Researcher: The target is a fungal N-terminal domain-containing protein from Colletotrichum.

Target sequence: MTDPLSIATGLIALIQVTAQATIYLKDVNDGGKERTKMRDELRSLTCLLEMIHDRVEEQREPENEDGLNPAAMAYLSGPDGPLERMKVTMEEIVSKLAPQAGFRRLAQPFKWPFEKKDALELFGAMERLKSHFTLVLQNDLL

Starting minibinder: SPRIDALGYALGIAFQLMARAISEVKSSSDDGDDSDSKRELLRLAFRAFRLSLRLFLDVDDDES

In silico complex, binder last:
Amino acid sequence: MTDPLSIATGLIALIQVTAQATIYLKDVNDGGKERTKMRDELRSLTCLLEMIHDRVEEQREPENEDGLNPAAMAYLSGPDGPLERMKVTMEEIVSKLAPQAGFRRLAQPFKWPFEKKDALELFGAMERLKSHFTLVLQNDLL
Amino acid sequence: SPRIDALGYALGIAFQLMARAISEVKSSSDDGDDSDSKRELLRLAFRAFRLSLRLFLDVDDDES
């Protein structure tokens, strides 16, 4: 059974991974508008995840009026739900942006690593995630 | 810049502390005082992480 504490921990882990992607992206020196768009998307997703995390933490307080409803919690944490899709998406981004181990890592962080098709798919996935998280925060999901 | 380097180092430490705190929460049982203690530590580590990240990104964005 997924509880609010497990969801909060998962959100924190996602925020950490998303922040890591943001930091690696700062070392990339090309990519043009695609790099700028990814930076903006990562920043937006980080903000949304932090807001959701804070709502989940409010459910632990004696007052529950400001927290997320149970349907929103179940939606977020379901199989193939937004949190799982966010995890998969961010792990892919980090894996491409992360420096290589050893002496070869000096070359990797300075180049935009995404082919155009792959970047478009990632942007689409991130846009859909932003929509889902925004609806959760507005409590319009159900 | 020495200011950006110092903030980057602090952020790196915050990343390490948060990763450790997450791991300890995920590995602990839900029964007992130890679990509550580790979750409170994670909250504190996360608050420190959010601050370190904000400071690093704000300073780096201001440098030209």
């Amino acid at each position: 059974m997924t509880d609010p504490l497990s969801i909060a921990t998962g959100l924190i882990a996602l925020i950490q991974v998303t922040a890591q992607a943001t930091i690696y992206l700062k070392d990339v020196n090309d990519g043009g508008k695609e790099r700028t768009k990814m930076r903006d998307e990562l920043r937006s997703l980080t903000c949304l995840l932090e807001m959701i995390h804070d709502r989940v933490e409010e459910q632990r307080e004696p007052e529950n009026e400001d927290g997320l409803n149970p349907a929103a919690m179940a939606y977020l944490s379901g199989p193939d739900g937004p949190l799982e899709r966010m995890k998969v998406t961010m792990e892919e981004i980090v894996s491409k942006l992360a420096p290589q181990a050893g002496f070869r890592r000096l070359a990797q962080p300075f180049k935009w690593p995404f082919e155009k098709k792959d970047a478009l798919e990632l942007f689409g996935a991130m846009e859909r995630l932003k929509s889902h998280f925004t609806l959760v925060l507005q409590n319009d999901l159900l | 810049s020495p200011r950006i380097d110092a903030l980057g180092y602090a952020l790196g430490i915050a990343f390490q502390l948060m990763a450790r705190a997450i791991s300890e929460v995920k590995s602990s049982s839900d029964d007992g005082d130890d679990s509550d203690s580790k979750r409170e530590l994670l909250r504190l580590a996360f608050r420190a992480f959010r601050l370190s990240l904000r400071l690093f990104l704000d300073v780096d964005d201001d440098e030209s």

All structures and binding changes here are computed, and none is confirmed by measurement.

Is V25L predicted to improve on the starting binder?

Modeller: No, it's a large step backward. Binder V25, on helix 1, only grazes target T9, and leucine leaves no reliable pose. There may be little room for a longer side chain.

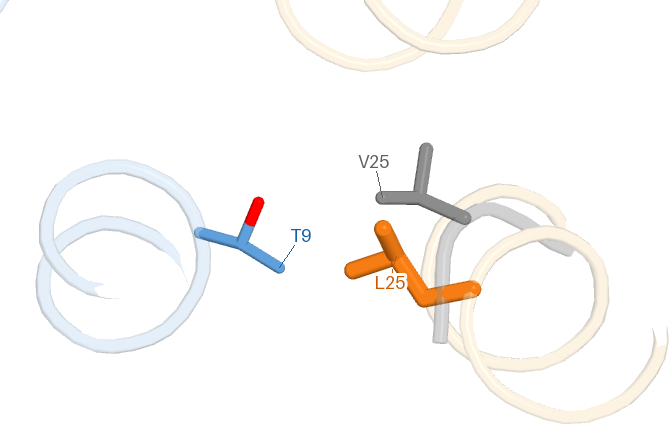
V25L laid onto the earlier pose near target T9, with the old side chain gray, the new one orange and target residues blue. Throughout, dashed lines are the polar contacts of just the one model drawn; some don't hold up in repeat predictions, and the text doesn't count them.

Researcher: Characterise the predicted outcome of L57F.

Modeller: Essentially unchanged binding. On helix 2, the ring trades leucine's contact with target K26 for target T22, I23 and R43, while binder L42 loses target T9. The changes may cancel, and L57 stays.

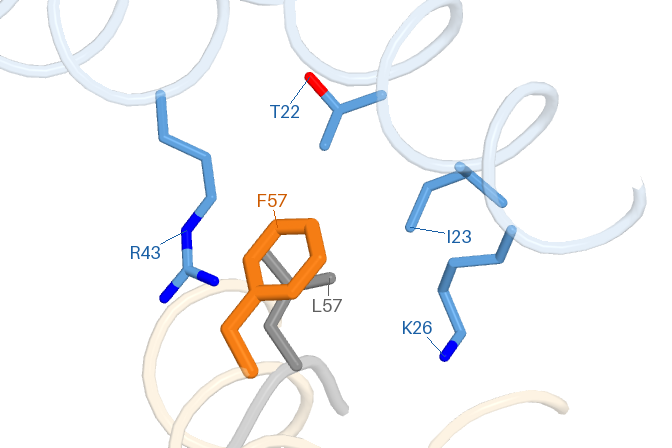
L57F with target T22, I23, K26 and R43.

Researcher: Does L42K make a better binder in the predictions?

Modeller: No, a much worse one. Binder L42 rests against target T9 and I12, and lysine gives no dependable pose. Burying a charge in this largely nonpolar patch is probably costly.

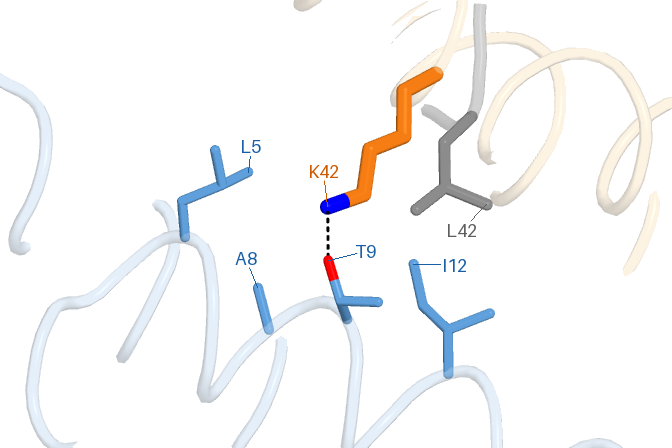
L42K with target L5, A8, T9 and I12.

Researcher: Tell me whether M18H+R43K+F46L leaves predicted binding better or worse.

Modeller: Worse. Binder M18 and F46 flank target I12, and binder R43 forms a salt bridge with target E57. The variant has no convincing pose. Weaker nonpolar packing could explain it, but no single swap can be blamed.

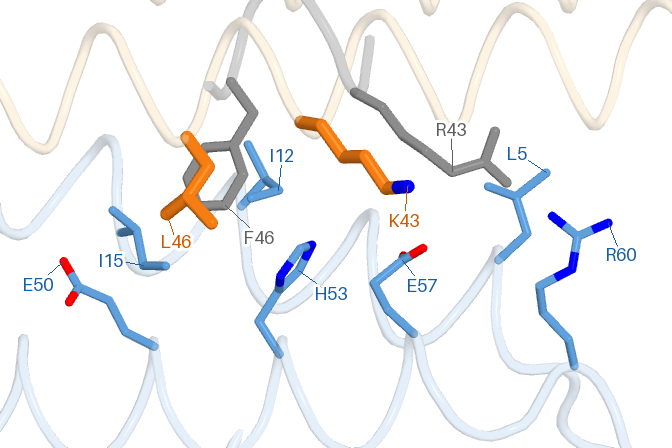
F46L and R43K with target I12, I15, H53 and E57.

Researcher: Is L57N an expected improvement?

Modeller: No, it's on par. Asparagine meets target R43 instead of K26. With both aromatic and polar replacements tolerated, binder position 57 seems undemanding. The starting design remains.

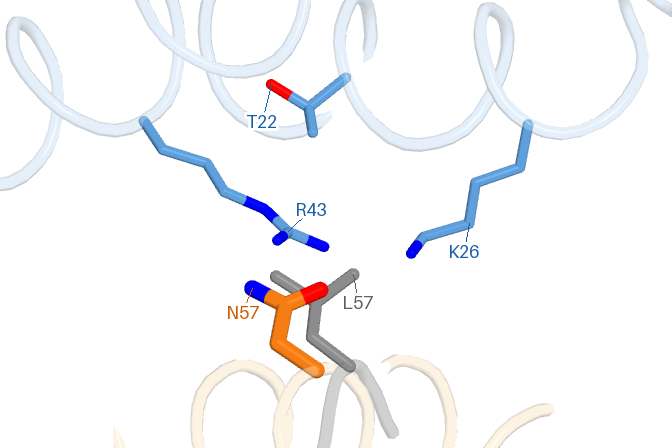
L57N with target T22, K26 and R43.

Researcher: How would you characterise the modelled outcome of F46G?

Modeller: Severely impaired binding. Binder F46 covers target I12, I15 and H53, and with glycine the pose becomes uncertain. Removing the ring probably leaves a cavity, and glycine may also loosen helix 2.

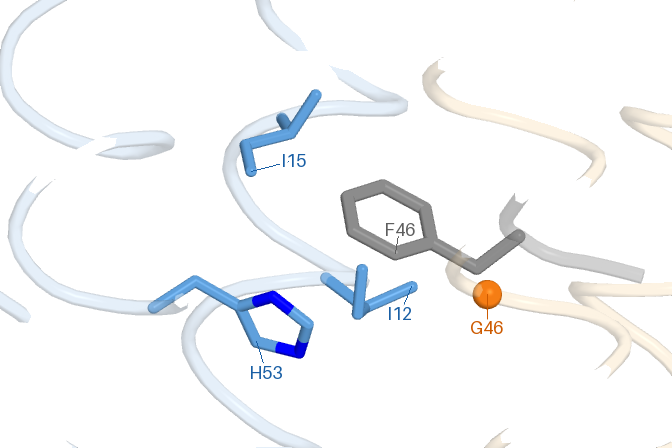
F46G with target I12, I15 and H53.

Researcher: Does M18N make this a better binder, as computed?

Modeller: Yes, it does. Methionine lay against target I12 and Q16, whereas asparagine hydrogen-bonds to Q16. A backbone hydrogen bond with Q16 also shifts from binder F15 to binder A19. Pairing amide with amide plausibly explains the gain, and this becomes the best design so far.

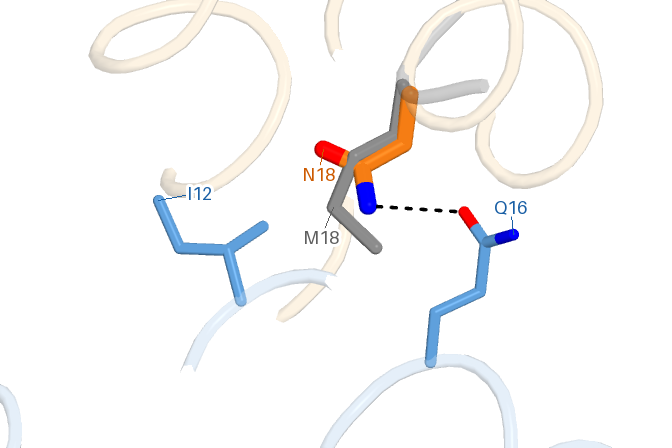
M18N with target I12 and Q16.

Researcher: Does F15L+I22N+F49L leave predicted binding better or worse than that?

Modeller: Far worse. Binder F15 and F49 sit over the region around target Q16 and A19, and binder I22 against target I12 and A13. No trustworthy pose remains. Shrinking both rings while adding a polar group may remove too much packing, though the effects can't be separated.

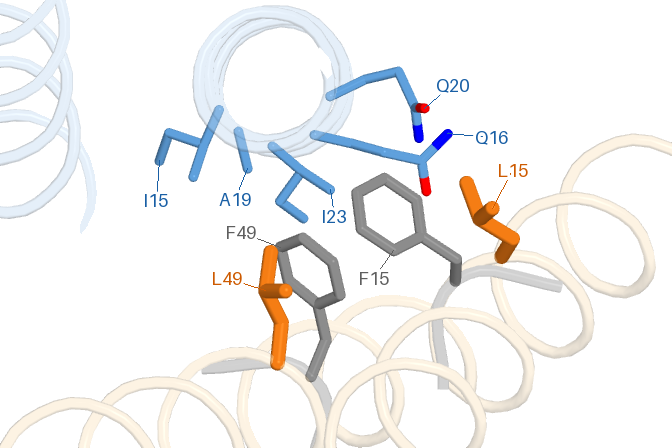
F15L and F49L laid onto the earlier pose, with target I15, Q16, A19, Q20 and I23.

Researcher: Is R43Q+R50A+D60K a predicted improvement?

Modeller: No, it's a big step backward. Binder R43 paired with target E57, binder R50 with target E50 and D54, and binder D60 with target K26. The swaps neutralise the arginines and reverse the aspartate's charge, and no clear pose emerges. The salt bridges probably matter collectively.

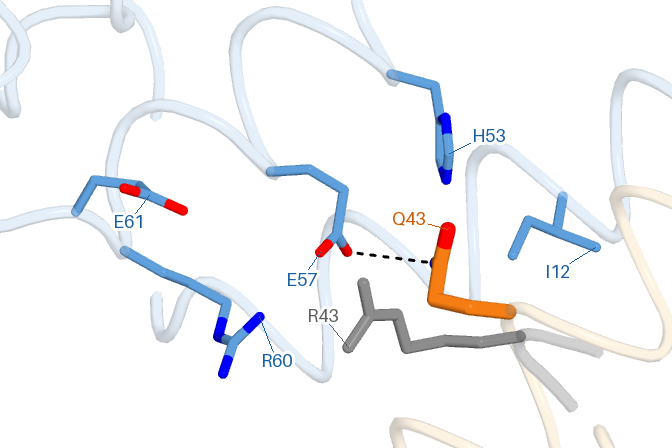
R43Q with target H53, E57 and R60.

Researcher: Characterise the computed outcome of I22L+R54H+D61E.

Modeller: Improved binding. Binder L22 keeps isoleucine's contacts with target I12 and A13. Binder R54 had no steady partner, but histidine touches and hydrogen-bonds to target E50. Binder E61 retains a salt bridge with target R43 and drops the one with K26, and some packing on target T9, I23 and K26 disappears. The new hydrogen bond may help, but no swap is isolated. All three carry forward.

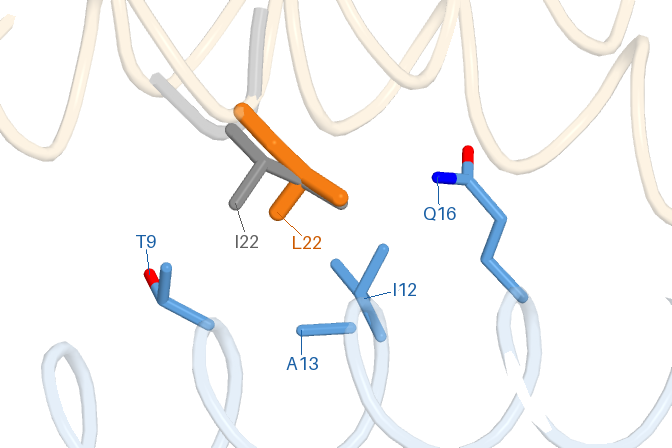
I22L with target T9, I12, A13 and Q16.

Researcher: Does I4L make a better binder in the model?

Modeller: Yes, it does, and it is kept. Near the start of helix 1, isoleucine had no lasting contact, and leucine just brushes target K26. Binder K26 regains target T9, and binder F56 gains target I23, so the benefit may come from how the helices settle.

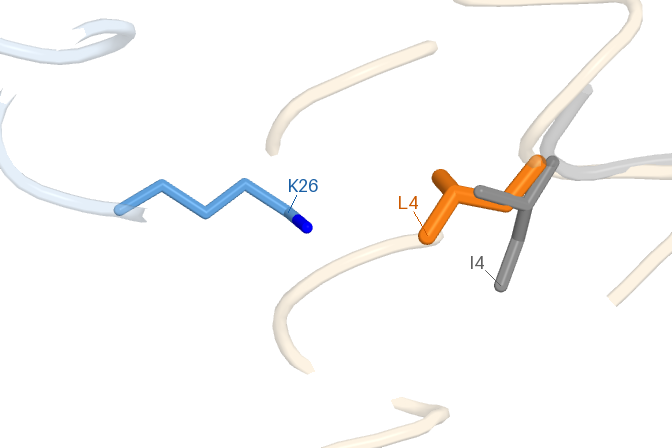
I4L with target K26.

Researcher: Tell me whether R39Q is expected to bind better or worse.

Modeller: Neither; binding looks about equal. Glutamine preserves binder R39's contact with target L5 but loses its salt bridge with target E57, and binder K26 leaves target T9. That bridge seems dispensable, perhaps because binder R43 also reaches E57. R39 stays.

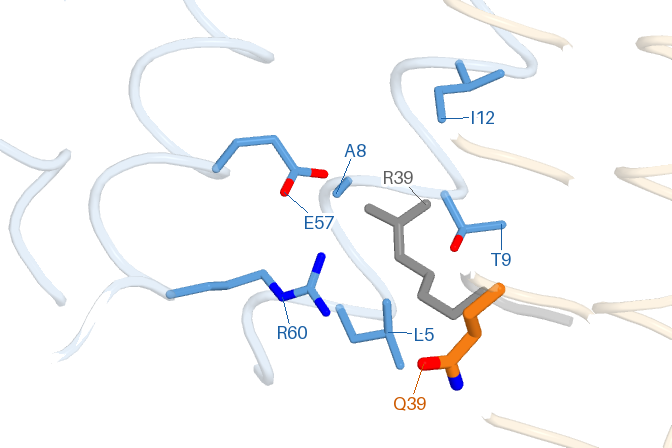
R39Q with target L5, E57 and R60.

Researcher: Is L22W a predicted improvement over the best design so far?

Modeller: No, it's a major step backward. Tryptophan keeps target I12 but loses A13, and binder N18 and A19 lose their hydrogen bonds to target Q16. New contacts with target T22 and K26 elsewhere don't compensate. The bulky ring probably pushes helix 1 out of position.

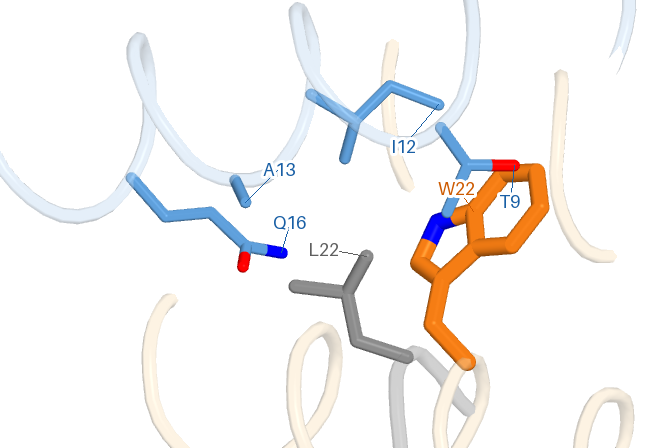
L22W with target T9, I12, A13 and Q16.

Researcher: Characterise the predicted outcome of L22H+K26Q+R43D.

Modeller: Strongly impaired binding. Binder L22 contacted target I12 and A13, binder K26 target T9, and binder R43 target E57 and R60. The variant finds no reliable pose. A polar ring on nonpolar surface and an acid facing E57 are both suspects.

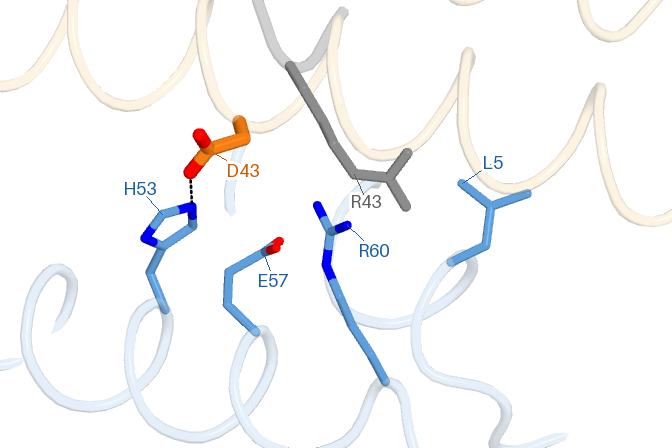
R43D with target H53, E57 and R60.

Researcher: Does F15S+N18T+A19H make a better binder, going by the predictions?

Modeller: No, it's about the same, so it isn't kept. Binder S15 replaces phenylalanine's packing on target Q16, A19 and Q20 with hydrogen bonds to Q16. Binder T18 and H19 lose the earlier hydrogen bonds and merely touch Q16, H19 faintly. Target K26 exchanges its salt bridge with binder D60 for one with binder D5. Serine may take over the job of satisfying Q16.

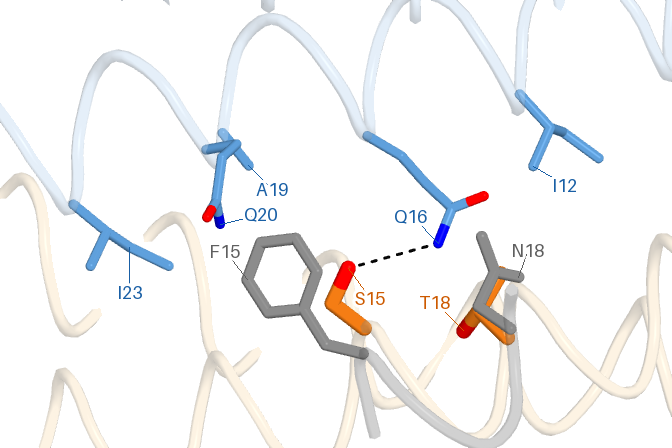
F15S and N18T with target Q16, A19 and Q20.

Researcher: Does F15L+D60F leave modelled binding better or worse?

Modeller: Better. Binder L15 keeps target A19 and Q20 but lets go of Q16. Binder F60 gives up aspartate's salt bridge with target K26 and spreads across target T22, L25, K26, R35 and R39. Lysine and arginine have long carbon stems that suit a ring. Binder D5 now pairs with target K26, though near the like-charged target D27. The broader packing may drive the gain, but neither swap appears alone. Both carry forward.

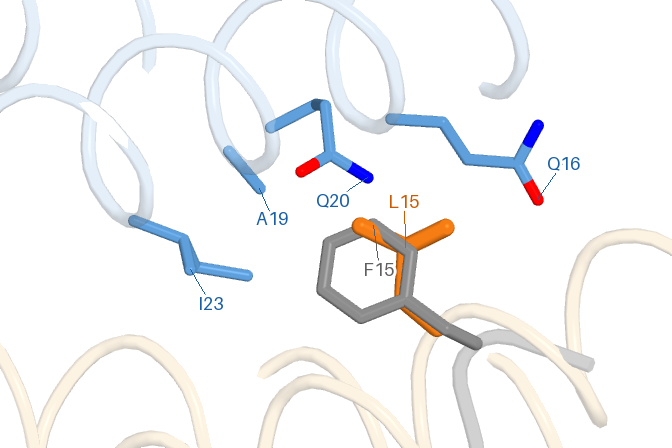
F15L with target Q16, A19, Q20 and I23.

Researcher: Is F56Y an expected improvement?

Modeller: No, it's on par. Tyrosine keeps binder F56's contacts with target T22 and K26 but loses I23. The hydroxyl brings no evident benefit, so F56 stays.

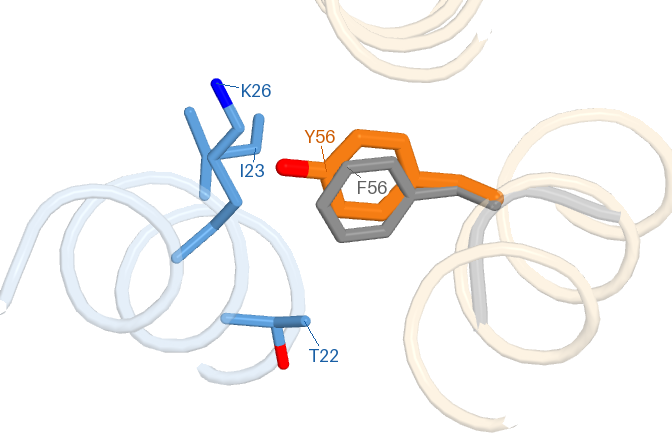
F56Y with target T22, I23 and K26.

Researcher: Which design comes out best overall?

Modeller: The candidate carrying I4L+F15L+M18N+I22L+R54H+D60F+D61E, which is predicted to bind far better than the start, with a confidently modelled interface.

Final sequence: SPRLDALGYALGIALQLNARALSEVKSSSDDGDDSDSKRELLRLAFRAFRLSLHLFLDVFEDES

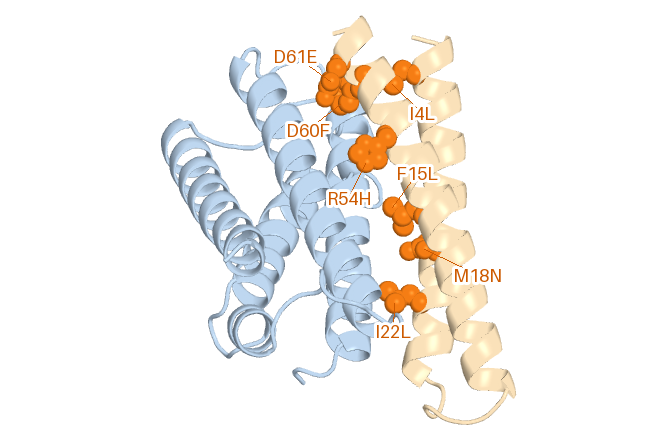
The final complex, with the target pale blue, the binder pale orange and side chains that differ from the start as orange spheres.

Researcher: What does this target want from a binder?

Modeller: The predictions favor nonpolar packing around target I12 and I15: leucine at binder 42, phenylalanine at 46, and a medium aliphatic side chain at 22. Target Q16 suits a hydrogen-bonding partner, such as binder N18. Binder F49 lies over target I15, Q16 and A19, and binder F56 and F60 cover the region around target T22 and K26.

The best design also faces target E50, D54 and E57 with binder R43, R50 and H54, and target R43 with the acidic binder D58 and E61. Evidence for individual residues there is weaker, since their swaps come in groups or not at all. Binder positions 39 and 57 look tolerant, and 15 need not be aromatic.

The predictions argue against lysine at binder 42, glycine at 46, tryptophan at 22, leucine at 25, and removing several salt bridges at once.